Target, an Imm6 family immunity protein from Bacillaceae (possibly one domain of a longer chain): MDNILIDNLQKEAKVGFVLTVAEKVFSVISKDDESYPDGREALDKCWLWVESHAVTGDELYELIDNADFTGISEFSEEEENLSIARIWSLLVDAVAYTSWEAYKNEEVKYLPQSLESITTDSIITFLNSAVETSFVKVEAQKNGKSL
Starting binder, a 94-residue minibinder: NKEFRRIKRQLFKILLNYIKSEEVLKQLREVIRMAKKIFKNGTPSQKEIAVELLEELKDEIIEIINSTDDIEEAKEKIREVISKYGKKIKEVAQ

Structure prediction before any mutation:
Amino acid sequence: MDNILIDNLQKEAKVGFVLTVAEKVFSVISKDDESYPDGREALDKCWLWVESHAVTGDELYELIDNADFTGISEFSEEEENLSIARIWSLLVDAVAYTSWEAYKNEEVKYLPQSLESITTDSIITFLNSAVETSFVKVEAQKNGKSL
Amino acid sequence: NKEFRRIKRQLFKILLNYIKSEEVLKQLREVIRMAKKIFKNGTPSQKEIAVELLEELKDEIIEIINSTDDIEEAKEKIREVISKYGKKIKEVAQ
Repeated sequence: MDNILIDNLQKEAKVGFVLTVAEKVFSVISKDDESYPDGREALDKCWLWVESHAVTGDELYELIDNADFTGISEFSEEEENLSIARIWSLLVDAVAYTSWEAYKNEEVKYLPQSLESITTDSIITFLNSAVETSFVKVEAQKNGKSL
Repeated sequence: NKEFRRIKRQLFKILLNYIKSEEVLKQLREVIRMAKKIFKNGTPSQKEIAVELLEELKDEIIEIINSTDDIEEAKEKIREVISKYGKKIKEVAQ
């Protein structure tokens, strides 16, 4: 078995785990929300990278932050509801991790500066942030407790 | 400008994670809106100064977070620093 294939499977599995959590966090955002299509597109492109690497690190990064100020980081920054702002911030973190793995897979020389501190330990930080936010509380309120 | 976008995101992430205050975030939004106007309409020199001021703002906020144990005291100090740099950013735009 090729060691490169094993390493790629480990990367994609790590990203897939992060994206599974991100999907649950994103489920709090209403499909009628003006920002929903952008969040949906961002996650869909991350999954496309997991499935086939058909998206570049640059393309994924542009979904977060771009010169036109249309990236999903703007939604976190402009959101007045702190719980919803945290949801968008977690979505940004998930896309950033995917972009970081994509850049590593491409062996690029330079990363956007905001990605330079990411490691695989960032997955643990992301999970802790997801638990610490209101997404579990908001999800329970949204669905009503089934107890 | 890549530098402006980076410092903007850093500022919001720090305050969202640490302070969790609607009032403080609202003040930061006002400063950032002024900075965005500089990046749309300003000279290269005005843009450079705006980035430097926002980097200084970040450094002061981090220092307050690290040196102030009482969260309500930290919030008030951060509001004052945001106001100070808001005035400086406004002056750059003139």

Every structure, contact and binding outcome below is computed, and none of it has been measured in the lab.

The site on the target is mostly helical and rich in acid: Asp65, Glu74, Glu77, Glu78 and Asp93. Among these sit Phe69, Leu82 and Ala85, which are hydrophobic, and Arg86, which is basic. Gln113 and Ser114 form a polar edge. The binder covers the site with helices 1 and 2. In the starting model, its Phe4 packs on target Phe69, its Phe12 on Glu77, and its Leu16 on Ala85 and Arg86. Its Lys8, Lys13 and Lys36 pair with target acids.

## p.Phe4Leu, p.Phe12Val, p.Leu16Val

This variant makes three substitutions along binder helix 1, and it is predicted to bind much worse than the starting design. Phe4, Phe12 and Leu16 all touch the target beforehand. Afterwards the model finds no reliable placement for the binder, so there are no new contacts to compare. All three substitutions remove hydrophobic bulk, which plausibly leaves the helix with too little to hold on with. Nothing is carried forward.

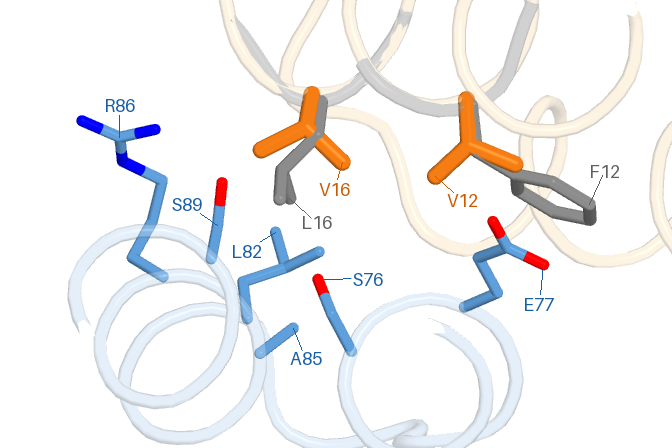
p.Leu16Val and p.Phe12Val laid onto the earlier design's pose, old side chains gray, new ones orange, and target residues including Glu77, Ala85 and Arg86 blue. Throughout, dashed lines are the polar contacts of just the one model drawn; only those that persist from model to model count as bonds in the text.

## p.Lys2Glu

The single substitution p.Lys2Glu, at the start of helix 1, gives much better predicted binding. Lys2 has no steady contact with the target, while Glu2 comes just within reach of target Pro112 and Gln113. Such a light contact doesn't explain so large a gain. Glu2 is carried forward, and this variant becomes the best design so far.

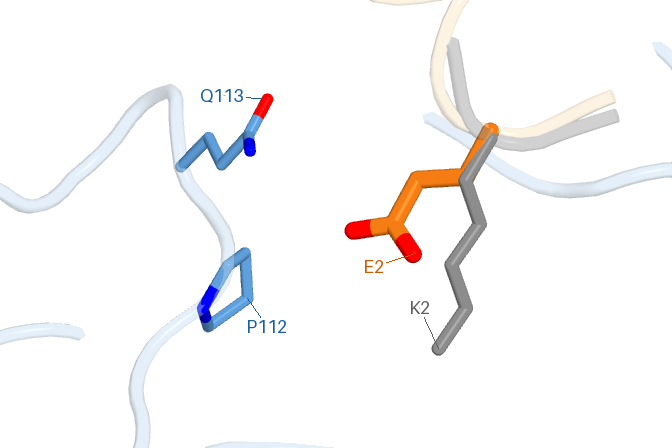
Close-up of p.Lys2Glu beside target Pro112 and Gln113.

## p.Ile14Thr

With p.Ile14Thr, in the middle of helix 1, predicted binding is essentially unchanged. Neither Ile14 nor Thr14 makes a steady contact with the target, so the swap from a hydrophobic to a more polar side chain probably matters little to the interface. The best design so far keeps Ile14.

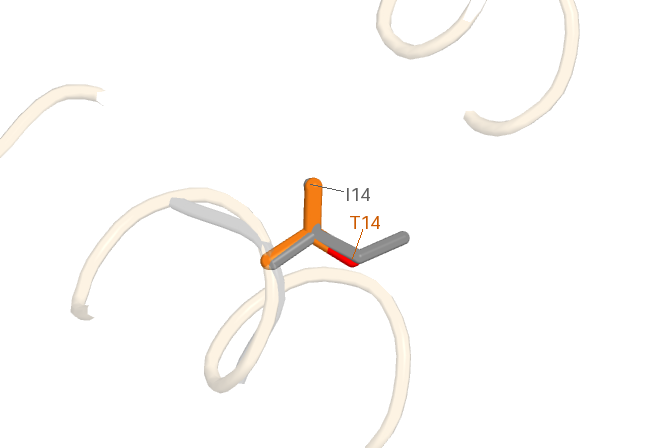
Close-up of p.Ile14Thr, with no target residue near enough to be drawn.

## p.Ile7Ala, p.Lys13Arg, p.Leu16Gln

Together, these three helix 1 substitutions are predicted to bind worse than the best design so far. Position 7 has no steady target contact before or after. Arg13 keeps the salt bridge that Lys13 makes with target Asp93. Gln16 gives up Leu16's packing on Ala85 and Arg86 for an H-bond to the backbone of Ser76. Nearby, binder Glu22 leaves Leu82 and ends up close to target Glu80. Those two negative charges may account for part of the loss, though the variant can't separate its substitutions. None is kept.

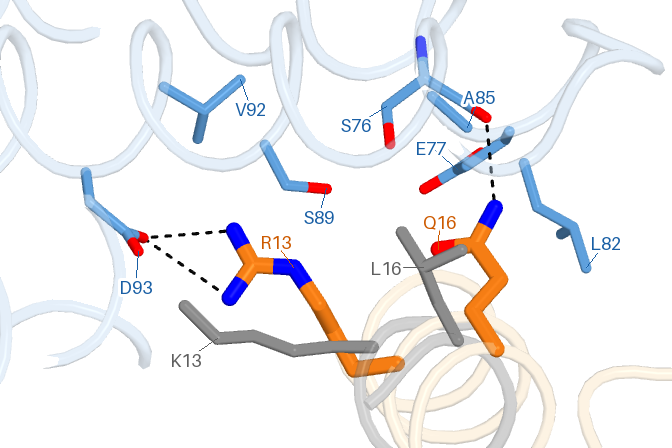
Close-up of p.Leu16Gln and p.Lys13Arg near target Ser76, Ala85 and Asp93.

## p.Arg6Tyr, p.Leu16Ile, p.Asn17Asp

Predicted binding is reduced when these three are combined. Arg6 makes an H-bond to target Gln113 and packs on it; Tyr6 only packs, on Gln113 and Ser114. Ile16 has just light contact with Ser76 and Arg86, where Leu16 packs on Ala85 and Arg86. Position 17 has no steady contact either way. Ile is as hydrophobic as Leu but shaped differently, so a poorer fit at 16 is a reasonable suspect, not a proven one. The best design so far stands.

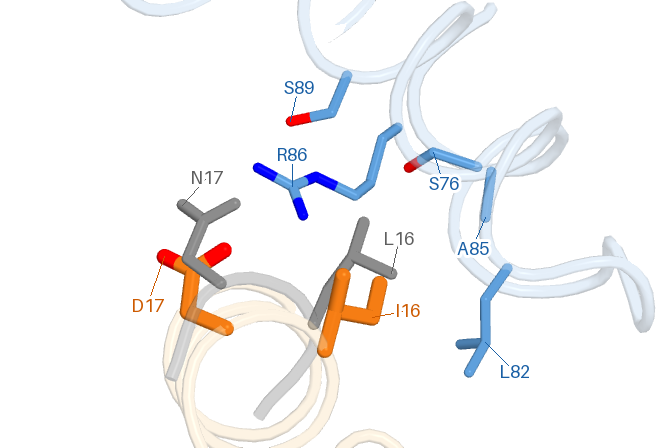
Close-up of p.Leu16Ile and p.Asn17Asp near target Ser76, Ala85 and Arg86.

## p.Phe4Met, p.Arg6Glu, p.Lys36Leu

This trio is predicted to bind much worse. Met4 loses Phe4's steady packing on target Phe69. Glu6 packs on Ser114 and no longer makes the H-bond to Gln113. Leu36, on helix 2, still packs on Phe69 but can't form the salt bridge Lys36 makes with Glu74. Losing an aromatic contact and a charge pair at once would fit the size of the drop, but the shares are unknown. All three are dropped.

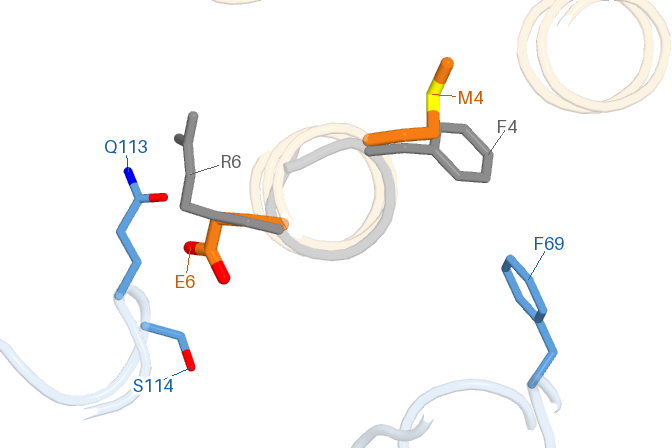
Close-up of p.Arg6Glu and p.Phe4Met near target Phe69, Gln113 and Ser114.

## p.Lys20Glu

The loop substitution p.Lys20Glu leaves predicted binding about the same, even though the contacts look tidier. Lys20 sits near target Arg86, positive beside positive, while also pairing with target Glu132. Glu20 gives up Glu132 and forms a salt bridge with Arg86 instead. Binder Lys13 also gains an H-bond to Ser89. One salt bridge replaces another, which may be why little changes overall. On its own, this substitution isn't carried forward.

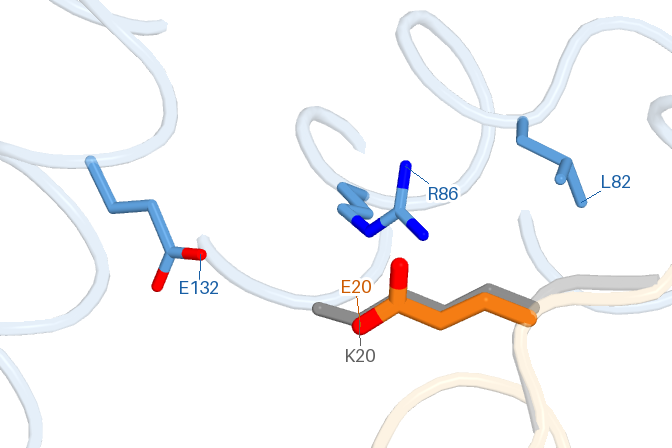
Close-up of p.Lys20Glu near target Leu82, Arg86 and Glu132.

## p.Arg9Met, p.Lys13Arg, p.Lys20Glu

Combining p.Arg9Met, p.Lys13Arg and p.Lys20Glu is predicted to bind better than the best design so far. Met9 gives up Arg9's H-bonds to target Tyr61 and Ser114 but still packs on Asp65 and Ser73. Arg13 keeps the salt bridge with Asp93 and has an H-bond to Ser89. Glu20 again pairs with Arg86, and Glu2 now packs on Gln113.

Because Glu20 alone changes little, the gain probably needs Met9, Arg13 or the combination; the contacts don't say which. All three are carried forward alongside Glu2.

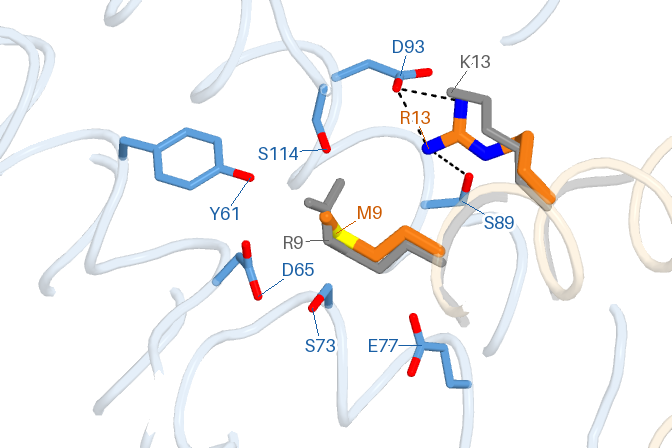
Close-up of p.Arg9Met and p.Lys13Arg near target Tyr61, Asp65, Ser89 and Asp93.

## p.Met9Arg, p.Glu20Lys, p.Arg79Lys

Two of these substitutions restore starting residues, and the third lies on helix 4, away from the target. The variant is predicted to bind worse. Arg9 recovers its H-bonds to target Tyr61 and Ser114, yet that doesn't make up the difference. Lys20 again sits close to Arg86 with a matching charge, and Glu2 loses its contacts with Gln113. Those losses fit the direction of the result without isolating a cause. Met9, Glu20 and Arg79 stay.

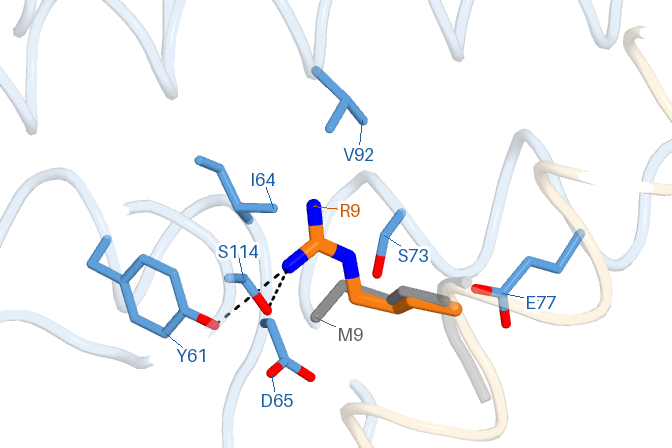
Close-up of p.Met9Arg near target Tyr61, Asp65, Ser73 and Ser114.

## p.Lys36Tyr

Here one substitution on helix 2, p.Lys36Tyr, is enough to make predicted binding much worse. Tyr36 still packs on target Phe69, as Lys36 does, but the salt bridge with Glu74 is gone. Glu2 also stops packing on Gln113. The likeliest reason is charge: tyrosine is normally neutral and can't replace lysine opposite an acid, even with an aromatic neighbor to pack against. Lys36 stays.

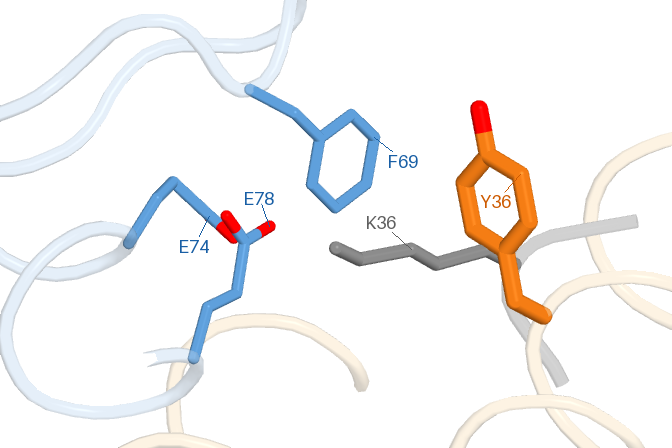
Close-up of p.Lys36Tyr near target Phe69, Glu74 and Glu78.

## p.Glu22Pro, p.Arg33Ala, p.Glu91Lys

For this trio, predicted binding is about the same as for the best design so far. Pro22 packs on target Leu82 just as Glu22 does. Ala33 loses the salt bridge that Arg33 makes with Glu78, and position 91 has no steady contact before or after. Proline often disturbs helices, but residue 22 lies near the start of helix 2, where it is usually better tolerated. The best design so far is kept as it is.

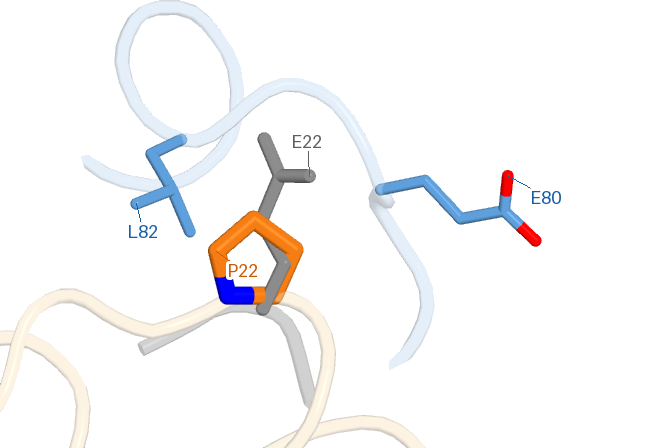
Close-up of p.Glu22Pro near target Glu80 and Leu82.

## p.Phe12Tyr, p.Leu16Phe, p.Leu25Trp

All three substitutions enlarge a side chain, and the variant is predicted to bind much worse. Beforehand, Phe12 packs on target Glu77, Leu16 packs on Ala85 and Arg86, and Leu25 on helix 2 lightly touches Leu82. Afterwards the binder has no dependable modelled position. Crowding is a plausible reason, but it can't be pinned on any one residue. The originals remain.

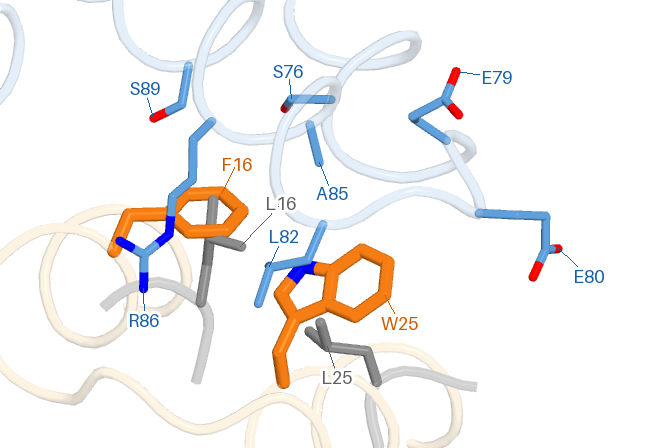
Close-up of p.Leu16Phe and p.Leu25Trp near target Leu82, Ala85 and Arg86.

## p.Phe4Val, p.Leu25Val, p.Arg29Lys

Predicted binding is much reduced for this combination, and once more the model can't place the binder with confidence. What is at stake is Phe4's packing on target Phe69, Leu25's slight contact with Leu82, and Arg29's H-bonds to the backbone of Glu77 and Glu79. Lys29 keeps the positive charge, while the two valines give up hydrophobic size, a likely contributor. None of the three is adopted.

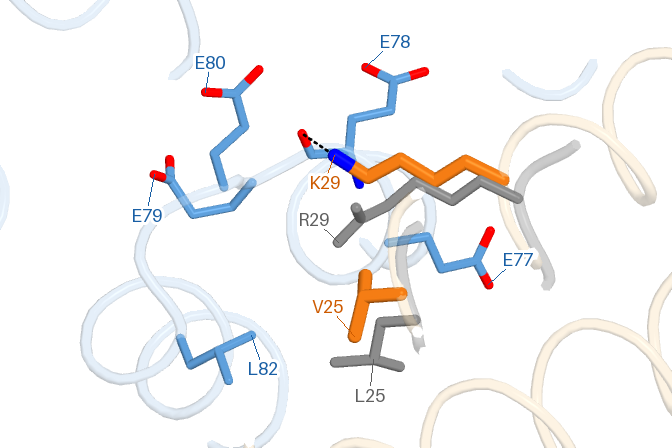
Close-up of p.Arg29Lys and p.Leu25Val near target Glu77, Glu78, Glu79 and Leu82.

## p.Glu2Lys, p.Phe12Arg, p.Glu22Pro

This variant is predicted to bind much worse than the best design so far. Lys2 loses Glu2's packing on target Gln113 and its H-bond to that residue's backbone. Arg12 still packs on Glu77 and adds an H-bond to the backbone of Ser76. Pro22 keeps its contact with Leu82. Elsewhere, Met9, Arg13 and Arg29 each lose a contact.

Restoring Lys2 probably hurts, since replacing it alone helps so much, but Arg12 may share the blame. Glu2, Phe12 and Glu22 stay.

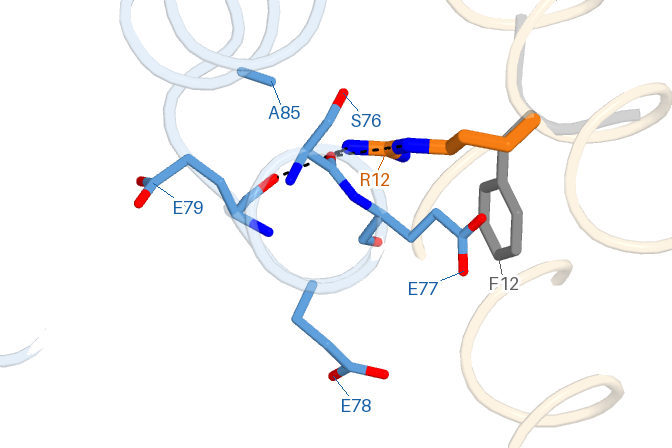
Close-up of p.Phe12Arg near target Ser76, Glu77 and Ala85.

## p.Glu2Val, p.Arg13His, p.Lys36Tyr

Together, these three are predicted to bind worse. Val2 has no steady contact with the target. His13 makes an H-bond to Asp93 but loses Arg13's salt bridge there and its H-bond to Ser89. Tyr36 packs on Phe69 without pairing with Glu74. The missing charge pairs are a sensible explanation for the drop. It is smaller than the one for Tyr36 alone, which the contacts don't explain. No substitution is kept.

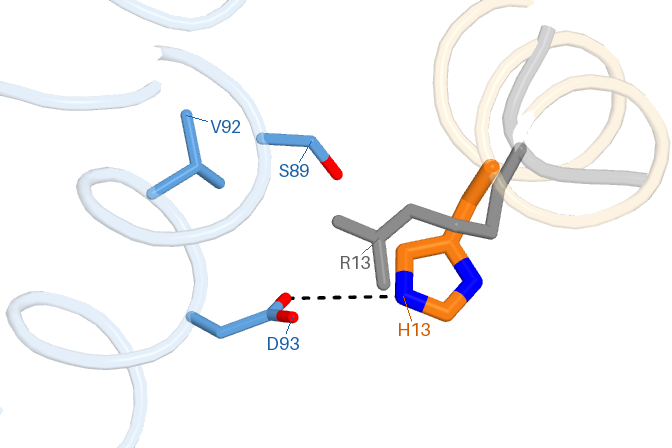
Close-up of p.Arg13His near target Ser89, Val92 and Asp93.

## p.Arg6Phe

Changing Arg6 to phenylalanine leaves predicted binding essentially unchanged. The H-bond to target Gln113 disappears, while Phe6 packs on both Gln113 and Ser114; Glu2 loses its packing on Gln113. Extra packing may offset the lost H-bond. It also makes Tyr6, which has similar contacts, a less likely culprit in the earlier trio. Arg6 remains in the best design so far.

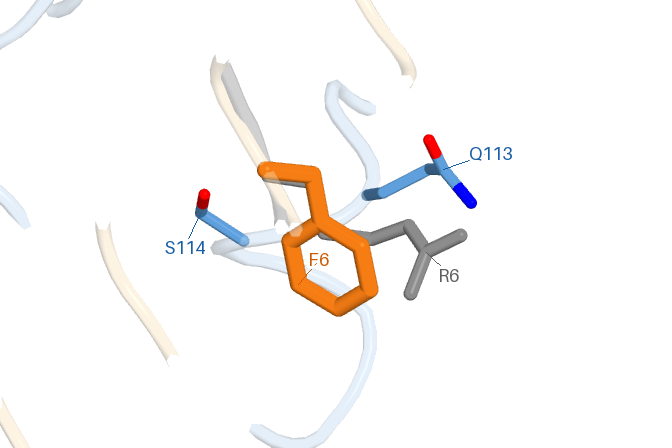
Close-up of p.Arg6Phe near target Gln113 and Ser114.

## p.Glu2Val, p.Leu16Glu, p.Glu20Gly

This variant's predicted binding is about the same, despite several changed contacts. Val2 loses the contacts with target Gln113, and Gly20 loses the salt bridge with Arg86. Glu16, however, packs on Arg86, makes H-bonds to Ser76 and Ser89, and has a backbone H-bond to Arg86. Glu22 also gains an H-bond to the backbone of Leu82. A negative side chain at 16 may partly stand in for the one removed at 20. The best design so far doesn't change.

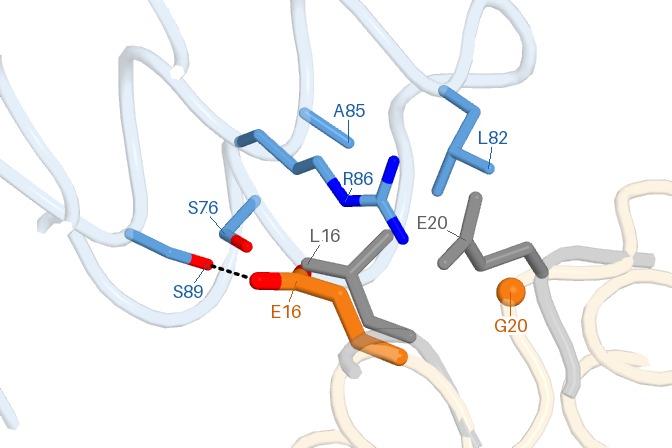
Close-up of p.Leu16Glu and p.Glu20Gly near target Ser76, Arg86 and Ser89.

## p.Phe12His, p.Arg13Pro, p.Lys36Met

The last variant is predicted to bind much worse, with no trustworthy placement on the target. It puts at risk Phe12's packing on target Glu77, Arg13's contacts with Ser89 and Asp93, and Lys36's salt bridge with Glu74. Proline within helix 1 probably disrupts the helix, though the other two substitutions could matter as much. All three are rejected.

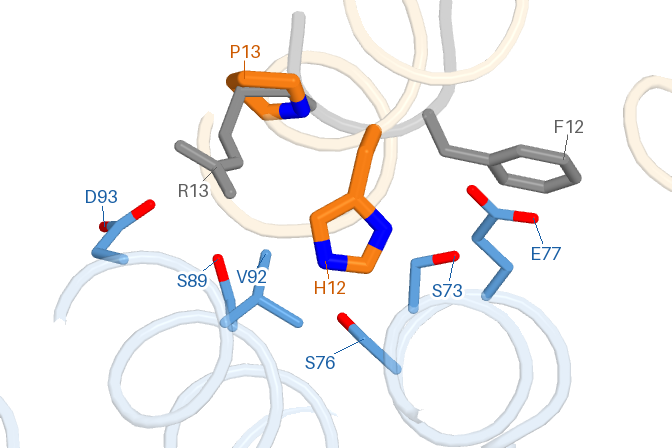
p.Phe12His and p.Arg13Pro laid onto the earlier design's pose, near target Glu77, Ser89 and Asp93.

## The final design

The overall best is the variant with p.Lys2Glu, p.Arg9Met, p.Lys13Arg and p.Lys20Glu, predicted to bind much better than the starting design.

Final binder: NEEFRRIKMQLFRILLNYIESEEVLKQLREVIRMAKKIFKNGTPSQKEIAVELLEELKDEIIEIINSTDDIEEAKEKIREVISKYGKKIKEVAQ

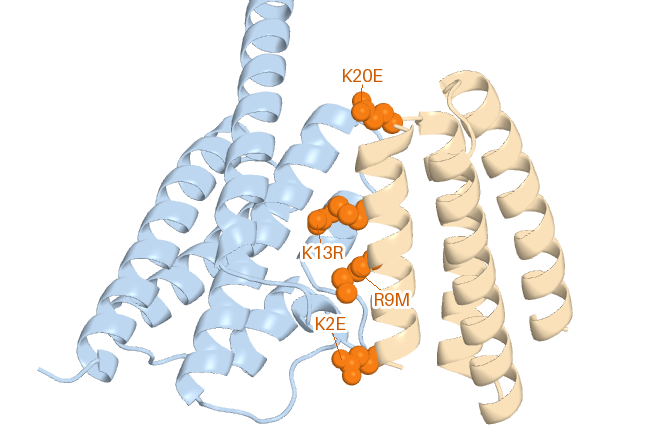
The whole final complex, target pale blue and binder pale orange, with the side chains that differ from the start as orange spheres.

## What this target wants from a binder

The predictions favor a positive residue on helix 2 opposite target Glu74. Lys36 is the clearest case: tyrosine alone is much worse there, and every variant that loses this lysine falls. On helix 1, a positive residue at 13 suits Asp93. Arginine is in the best design, while histidine and proline appear only in losing combinations.

Aromatic residues look valuable at Phe4, against Phe69, and at Phe12, against Glu77. Every variant that changes either one is predicted to bind much worse, tyrosine at 12 included, although always with other substitutions alongside.

At position 2, glutamate is much better than lysine. Valine is tolerated in one combination, so avoiding lysine may matter as much as gaining contacts with Gln113. Near Arg86, a negative residue at 20 is reasonable but not sufficient alone. Leucine is the safe choice at 16, with glutamate a possible alternative.

Positions 6, 14 and 22 look more forgiving: phenylalanine at 6 and threonine at 14 change little alone, as does proline at 22 in one trio. Things to avoid are a neutral residue in place of Lys36, trimming Phe4 or Phe12, and proline within helix 1.